Substitutions in a nanobody against a Symbiodinium YchJ-like protein

The target was the YchJ-like middle NTF2-like domain-containing protein from Symbiodinium.

Target sequence (possibly a single domain): MRSPQSTRCPCLSGKHYKVCCRQVHKDLTAADTPEKMARARFSALAMKKYDFLIDTTHSTHVDFQEDRQAWKKQIVRNNRGFRYIGLNVTASEQREEDLYAVTIEAAAEPEKVSDVPKVLLLQECSLYRREGETWKYVAAEGLKREVVEGAGSAQQLAGLPGG

Starting nanobody, numbered sequentially: QVQLQESGGGLVQAGGSLRLSCAASGINIEFSALAWYRQTPGKQRERIAIILHDGGTEYVDSVKGRFTISRDDAKNTMYLQMNSLIPEDTAVYYCNLQLPFLNSGVNFWGRGTQVTVSS

Structure prediction before any mutation:
Amino acid sequence: MRSPQSTRCPCLSGKHYKVCCRQVHKDLTAADTPEKMARARFSALAMKKYDFLIDTTHSTHVDFQEDRQAWKKQIVRNNRGFRYIGLNVTASEQREEDLYAVTIEAAAEPEKVSDVPKVLLLQECSLYRREGETWKYVAAEGLKREVVEGAGSAQQLAGLPGG
Amino acid sequence: QVQLQESGGGLVQAGGSLRLSCAASGINIEFSALAWYRQTPGKQRERIAIILHDGGTEYVDSVKGRFTISRDDAKNTMYLQMNSLIPEDTAVYYCNLQLPFLNSGVNFWGRGTQVTVSS
């Protein structure tokens, strides 16, 4: 049939894209939990839907920019040359009345082939707060990253099937 | 603990050159975007140069052709070569590291190094 990538949601929820993150990409209020928004933002990143990342960033975020075109160029620039290949949501907890923390592990790899495969592993605790009726990304805590070499690394660290 | 440490600032005569270094610890700079900012008293901090993980660079017009940003990922260090300095280049210079994953909103900043260009 079609490749698994073309039917699976990039967020690795196990659902098809069109009944998972696509619902949020079409209507932000479909993310009724911060975890669903975190998955939708990762899927958007993996699909290069950078306007979605801007639309779901809280106005109090330190990098919030009124110049949308300049902001989008920065996002494109910072993410150029990567393929995002794995996501594992390891925790979701309420911190305050209107503040949630979603802890994630994510994996990316350079798009260019090299002699030694490398995977960038990222961990963060993503903070979410409402703005209107929508959960918006506010900040990150506990940032951790490493570069891992060798076959199977992305599967093992990102919690992919077979890992 | 992530730390960025600038060095190489100081006093220089107009027309002179300086090379700034930014050494990172607690984080591997590979696959990150790196930038130099500068700030004069009473003004907002301005990004003057950026180098992407793939080597691509961008500069503001006021430094194009005079400043060169570079990176040495093996040494976990970024550089700014500043040539043909003019008094208007006098500022505190900051290094900045930006992560490629999500719009995380976390930039790492150095403590800054003073560059003073005398006429």

All structures and changes in binding described here were predicted by computation, and none was measured.

1. F101T+V106A left predicted binding about level with the starting design, which remained the running best. In the binder's CDR3, F101 had filled a hydrophobic pocket lined by target F42, L45, Y84, I104, A106 and L122, whereas threonine only grazed it. Alanine at 106 largely withdrew from target L143. New contacts, including binder P100 with target L120 and binder L102 with target F42, may have offset these losses.

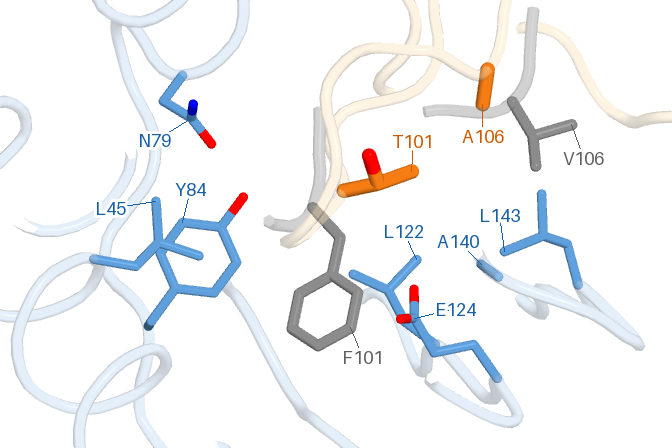
F101T+V106A near target L45, Y84, L122 and L143, with old side chains in gray, new ones in orange and target residues in blue. Only one of the repeated predictions is pictured each time, with dashes for its possible hydrogen bonds; only those that persist from model to model count as bonds in the text.

2. Q98E+L99V came out ahead in the prediction and became the running best. Binder position 98 lost its hydrogen bond to target N78, while V99 still rested against target R145. Further along CDR3, F101 left target L45 and Y84 for L143, binder L102 reached target F42, and binder N103 gained a hydrogen bond to target E124. The benefit may have come from this resettling of the loop, but could not be assigned to either substitution alone.

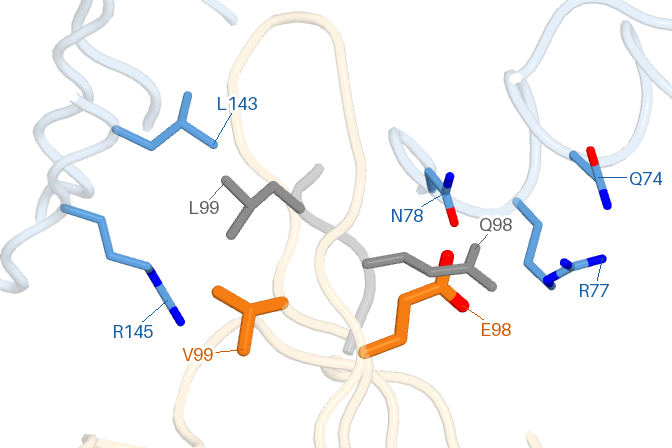
Q98E+L99V with target Q74, R77, N78, L143 and R145.

3. S32D+N103S was predicted to bind more weakly than the running best and was dropped. In CDR1, D32 turned a hydrogen bond with target R145 into a salt bridge, although binder E30 and V99 lost contacts with that arginine. Serine at 103 gave up asparagine's hydrogen bonds to target R41 and E124 and scarcely reached Y137, probably because it was too short.

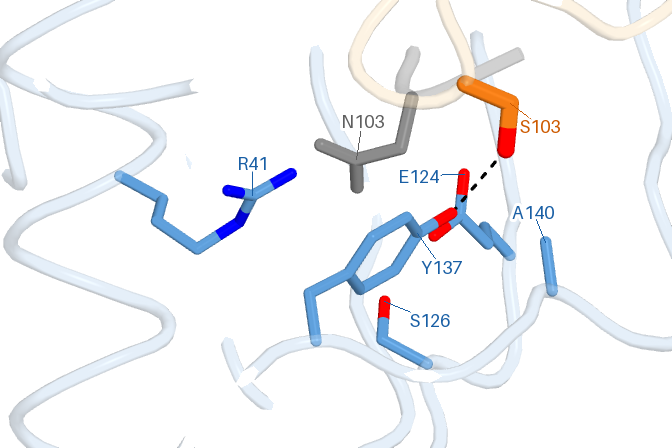
N103S with target R41, E124, S126 and Y137.

4. F31Y+S104G was disfavored by the calculation and was not kept. Tyrosine in CDR1 met the same target residues as phenylalanine: F82, P110, K118, L120 and V147. The backbone of binder G104 hydrogen-bonded to target N78, and binder E98 gained contacts with target Q74, R77 and N78. These changes did not explain the result, though placing a hydroxyl in a largely nonpolar site may have carried a cost.

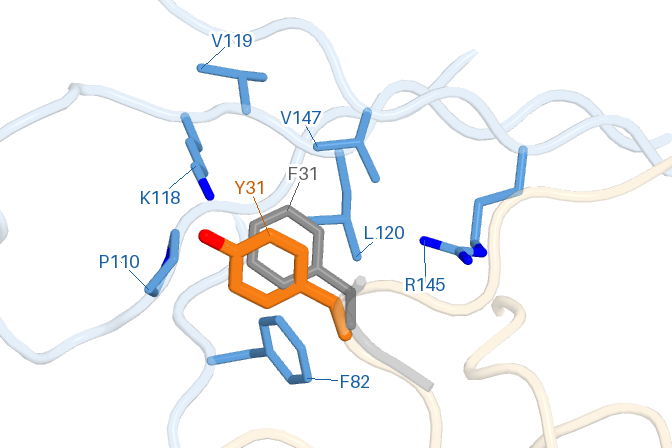
F31Y among target F82, P110, K118, L120 and V147.

5. L102P+S104G made little difference to predicted binding, so the step 2 design stood. Binder L102 had occupied the pocket formed by target F42, L45, Y84, I104, A106 and L122; proline retained only I104 and L122. Binder G104 lay lightly against target N78. Proline's restricted backbone may have compensated for its smaller hydrophobic surface.

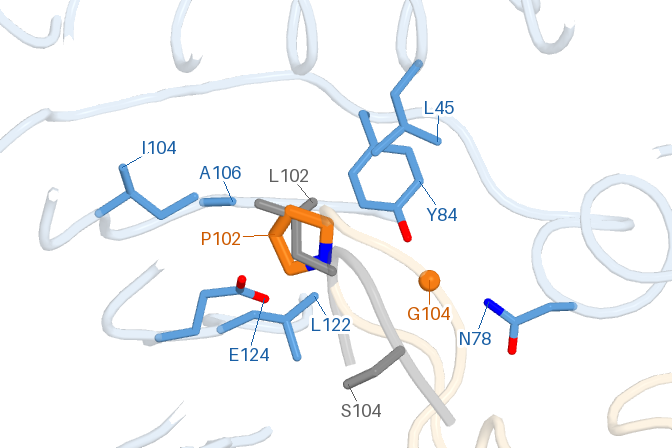
L102P+S104G with target L45, N78, Y84, I104 and L122.

6. E30I+S32Y fell far behind in the prediction and was discarded. In CDR1, E30 had formed a salt bridge with target K118 and a backbone hydrogen bond with target R145, to which binder S32 was also hydrogen-bonded. The variant could not be placed reliably on the target, so its contacts were unknown. Removing a negative charge and adding bulk beside these basic residues were both plausible causes.

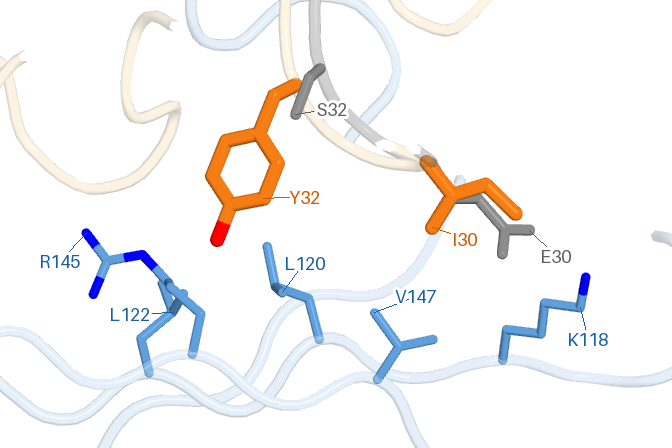
E30I+S32Y with target K118, R145 and V147.

7. With D54R+N103W, predicted binding was weaker, and the running best was unchanged. Arginine in CDR2 still touched target R80, but like charges replaced a salt bridge, and binder H53 lost contact with target G81. Tryptophan at 103 spread across target R41, F42, L53, I104 and Y137 without the hydrogen bonds to R41 and E124. The added surface apparently did not repay the lost polar interactions.

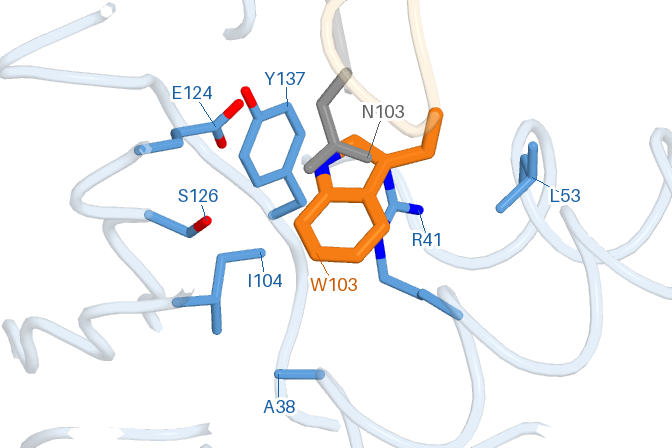
N103W with target R41, L53, I104, E124 and Y137.

8. G56S+N103R came out behind in the prediction and was set aside. CDR2 position 56 only skimmed target R80 with either residue. Binder R103 formed a salt bridge with target D63 and lay against H61 and Y137, but no longer hydrogen-bonded to R41 and E124. Neighboring binder residues F101 and L102 also changed contacts, suggesting that the long side chain disturbed the seating of CDR3.

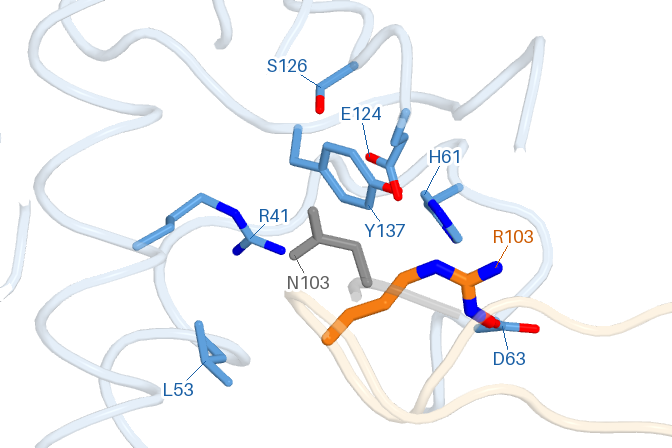
N103R with target R41, H61, D63, E124 and Y137.

9. The calculation disfavored E30T+F101W, which was not carried forward. Binder T30 kept the backbone hydrogen bond to target R145 and touched V147, but lost the salt bridge to K118. Tryptophan at 101 met target L143, K144 and R145, just as phenylalanine had. Loss of the charge pair was the most evident explanation, even though binder E98 gained a salt bridge to target R77.

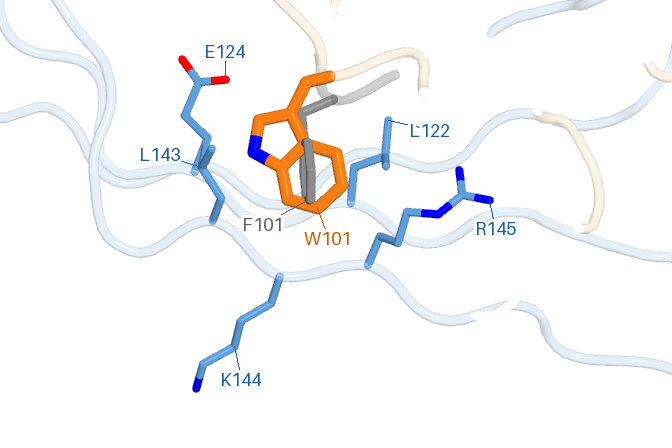
F101W beside target L143, K144 and R145.

10. V99F+N103K weakened predicted binding and was rejected. Phenylalanine at 99 added target L122 and L143 to the existing contact with R145, while binder F101 left target L143 and reached Y84. Lysine at 103 stayed against target Y137 but lost the hydrogen bonds to R41 and E124. Its positive charge produced no salt bridge with target E124, suggesting that geometry mattered at this site.

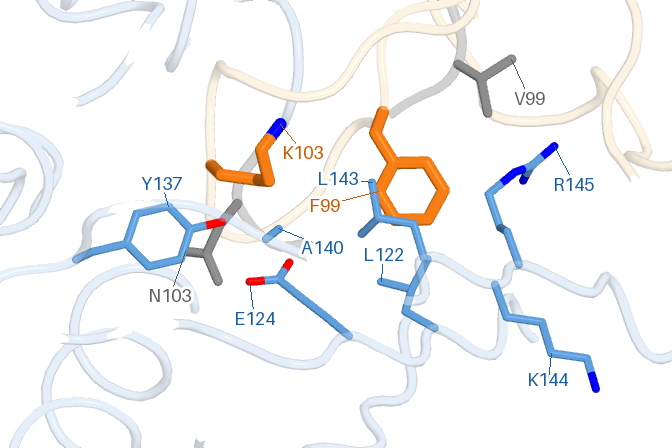
V99F+N103K with target L122, E124, Y137, L143 and R145.

11. F101T+L102P+N107Q was predicted to bind more tightly and replaced the step 2 design as the running best. Binder T101 kept contact with target L143, and binder P102 sat against target I104, A106, L122 and E124. Binder Q107 brushed target Q74, where asparagine had made no steady contact, and binder E98 gained a hydrogen bond to that glutamine. F101T and L102P had each appeared in a neutral pair (steps 1 and 5). The smaller residues may have fitted better together, although a contribution from N107Q could not be separated.

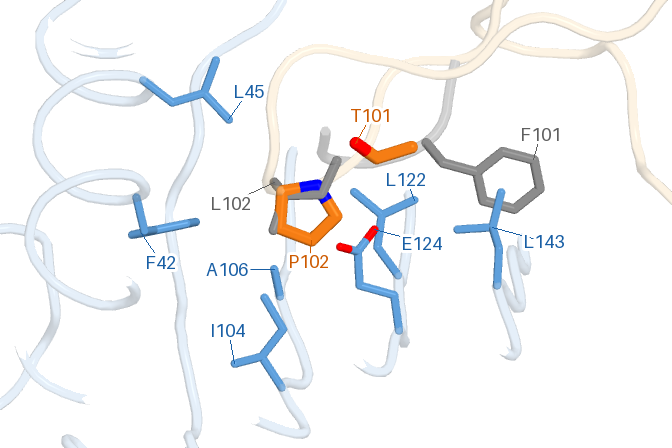
F101T+L102P with target I104, A106, L122, E124 and L143.

12. P100A+S104G was favored by the calculation and was carried forward. Alanine at 100 exchanged proline's contact with target F82 for glancing contacts nearby. Binder position 104 left target I75, and its backbone hydrogen bond moved from N78 to N79. Binder F31 gained a backbone hydrogen bond to target R145, while binder D54 and E98 lost their bonds to target R80 and Q74, respectively. With such mixed changes, a freer CDR3 backbone was only a tentative explanation; the earlier pairs containing S104G had brought no gain.

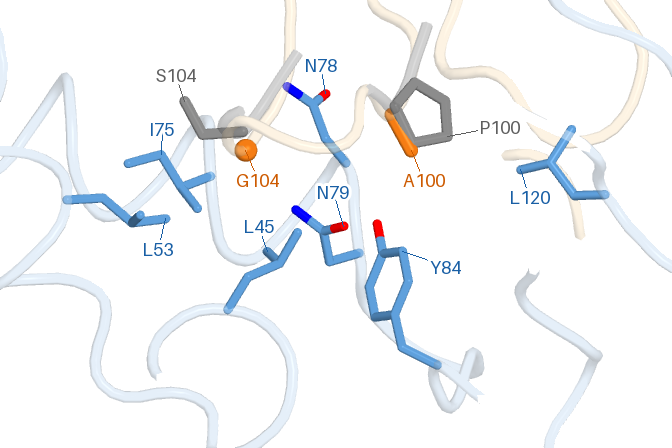
P100A+S104G with target I75, N78, N79, Y84 and L120.

13. H53Q+V99S was about even with the running best in the prediction and was not adopted. In CDR2, glutamine hydrogen-bonded to the backbone of target R77 instead of R80 and lost histidine's contact with F82. Binder S99 hydrogen-bonded to target R145, while binder E30 and F31 lost their backbone bonds to it. The gains and losses appeared to cancel.

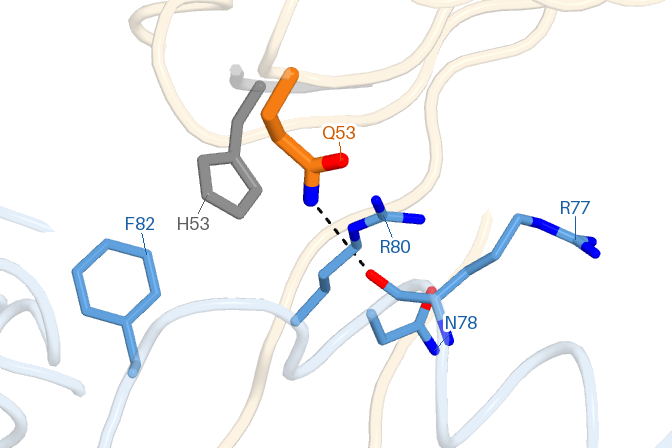
H53Q with target R77, N78, R80 and F82.

14. F31K+T101V made predicted binding far weaker, leaving the step 12 design in place. Valine at 101 touched target L143 as threonine had. Lysine at 31 kept its contacts with target F82 and K118 and the backbone bond to R145, but lost P110 and V147. Replacing an aromatic ring with a positive charge beside target K118 was the likelier cause, though it was not tested alone.

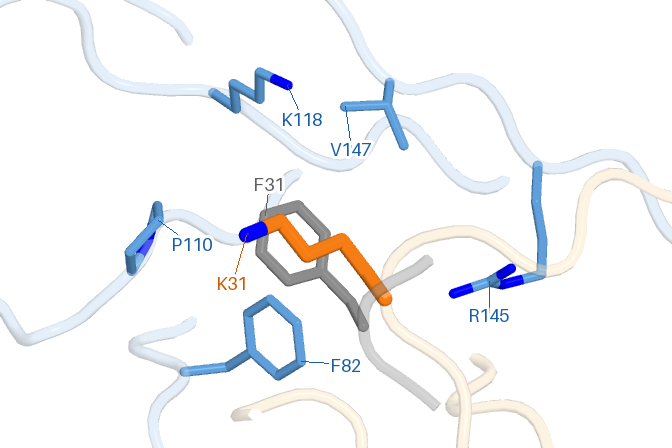
F31K among target F82, P110, K118, R145 and V147.

15. N28T+A33V gave stronger predicted binding and became the running best. In CDR1, T28 preserved the backbone hydrogen bond to target R145 and also nestled against that residue. Binder V33 contacted target R77, as alanine had, and binder A100 gained a backbone hydrogen bond to target R145. The β-branched side chains may have improved the fit against these arginines.

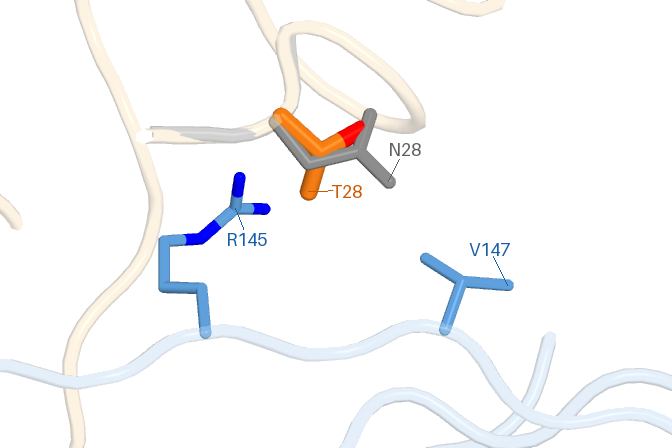
N28T beside target R145 and V147.

16. D54E+N103L was strongly disfavored by the calculation and was dropped. The salt bridge from binder D54 to target R80, present again in the running best, was lost with the longer glutamate. Binder N103 had hydrogen-bonded to target R41, E124 and S126, whereas leucine, similar in size but nonpolar, kept only the contact with Y137. Binder A100 and G104 also lost their backbone hydrogen bonds, suggesting a wider loosening of CDR3.

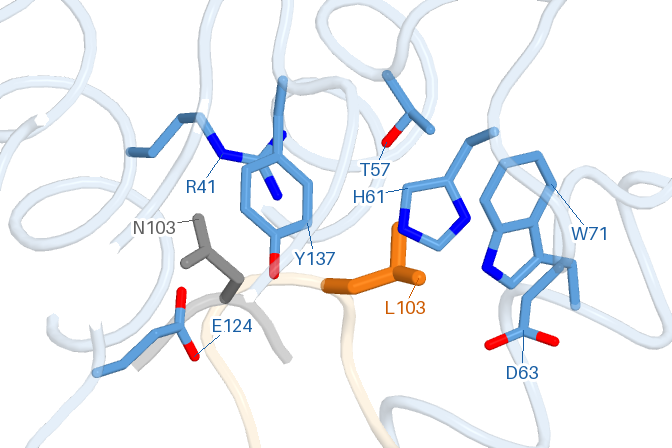
N103L with target R41, E124 and Y137.

17. F31H+G105N was predicted to bind more weakly and was not kept. The smaller, more polar histidine retained target F82, V147 and the backbone bond to R145, but lost P110, K118 and L120. In CDR3, N105 settled against target Q74, I75 and N78, and binder V33, E98 and V99 also gained contacts with N78. These additions apparently did not make up for the poorer fit at binder position 31.

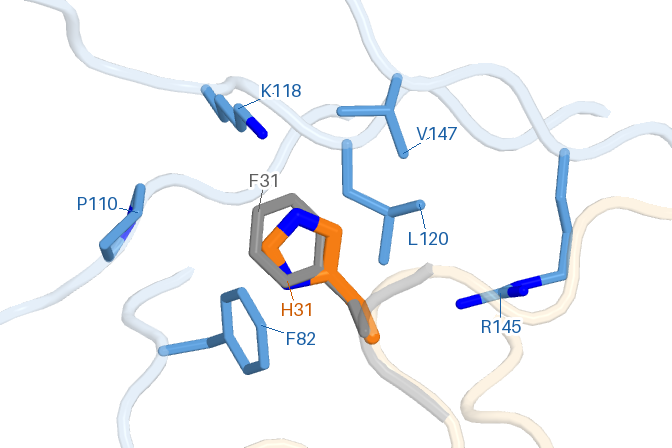
F31H among target F82, P110, K118, L120 and V147.

The best design overall was that of step 15, which came out far ahead of the starting nanobody in the prediction and had a confidently modelled interface. It carried N28T+A33V+Q98E+L99V+P100A+F101T+L102P+S104G+N107Q.

Final nanobody: QVQLQESGGGLVQAGGSLRLSCAASGITIEFSVLAWYRQTPGKQRERIAIILHDGGTEYVDSVKGRFTISRDDAKNTMYLQMNSLIPEDTAVYYCNLEVATPNGGVQFWGRGTQVTVSS

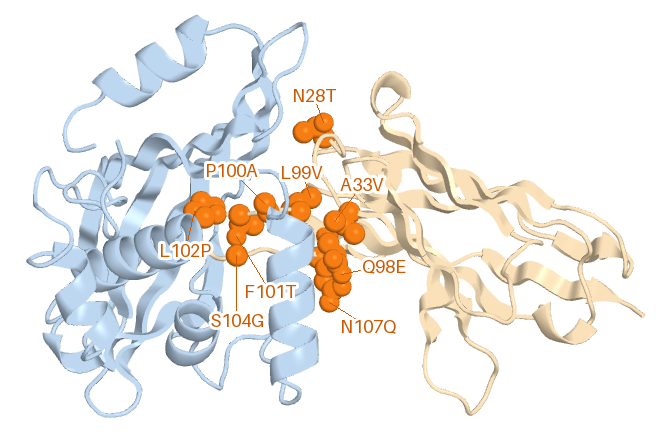
The final complex, with the target in pale blue, the binder in pale orange and side chains that differ from the start as orange spheres.

The predictions favored a binder anchored by phenylalanine at 31, against target F82, P110, K118, L120 and V147, and by asparagine at 103, hydrogen-bonded to target R41, E124 and S126. They also favored acidic residues facing the target's basic ones: binder E30, D54 and E98 paired with target K118, R80 and R77, respectively. Target R145 was held by backbone hydrogen bonds from binder positions 28, 30, 31 and 100. In CDR3, the preferred combination was compact, with V99, A100, T101, P102 and G104, and it placed the proline against target I104, A106 and L122.

Because substitutions were always made together, the preferences at single positions remained inferences. Every variant that replaced binder F31 with a more polar residue, removed the charge of E30, reversed or lengthened D54, or replaced N103 was disfavored by the calculation. Extra bulk at binder positions 99, 101 or 103 brought no predicted advantage in the combinations tried, each of which also sacrificed a hydrogen bond or salt bridge.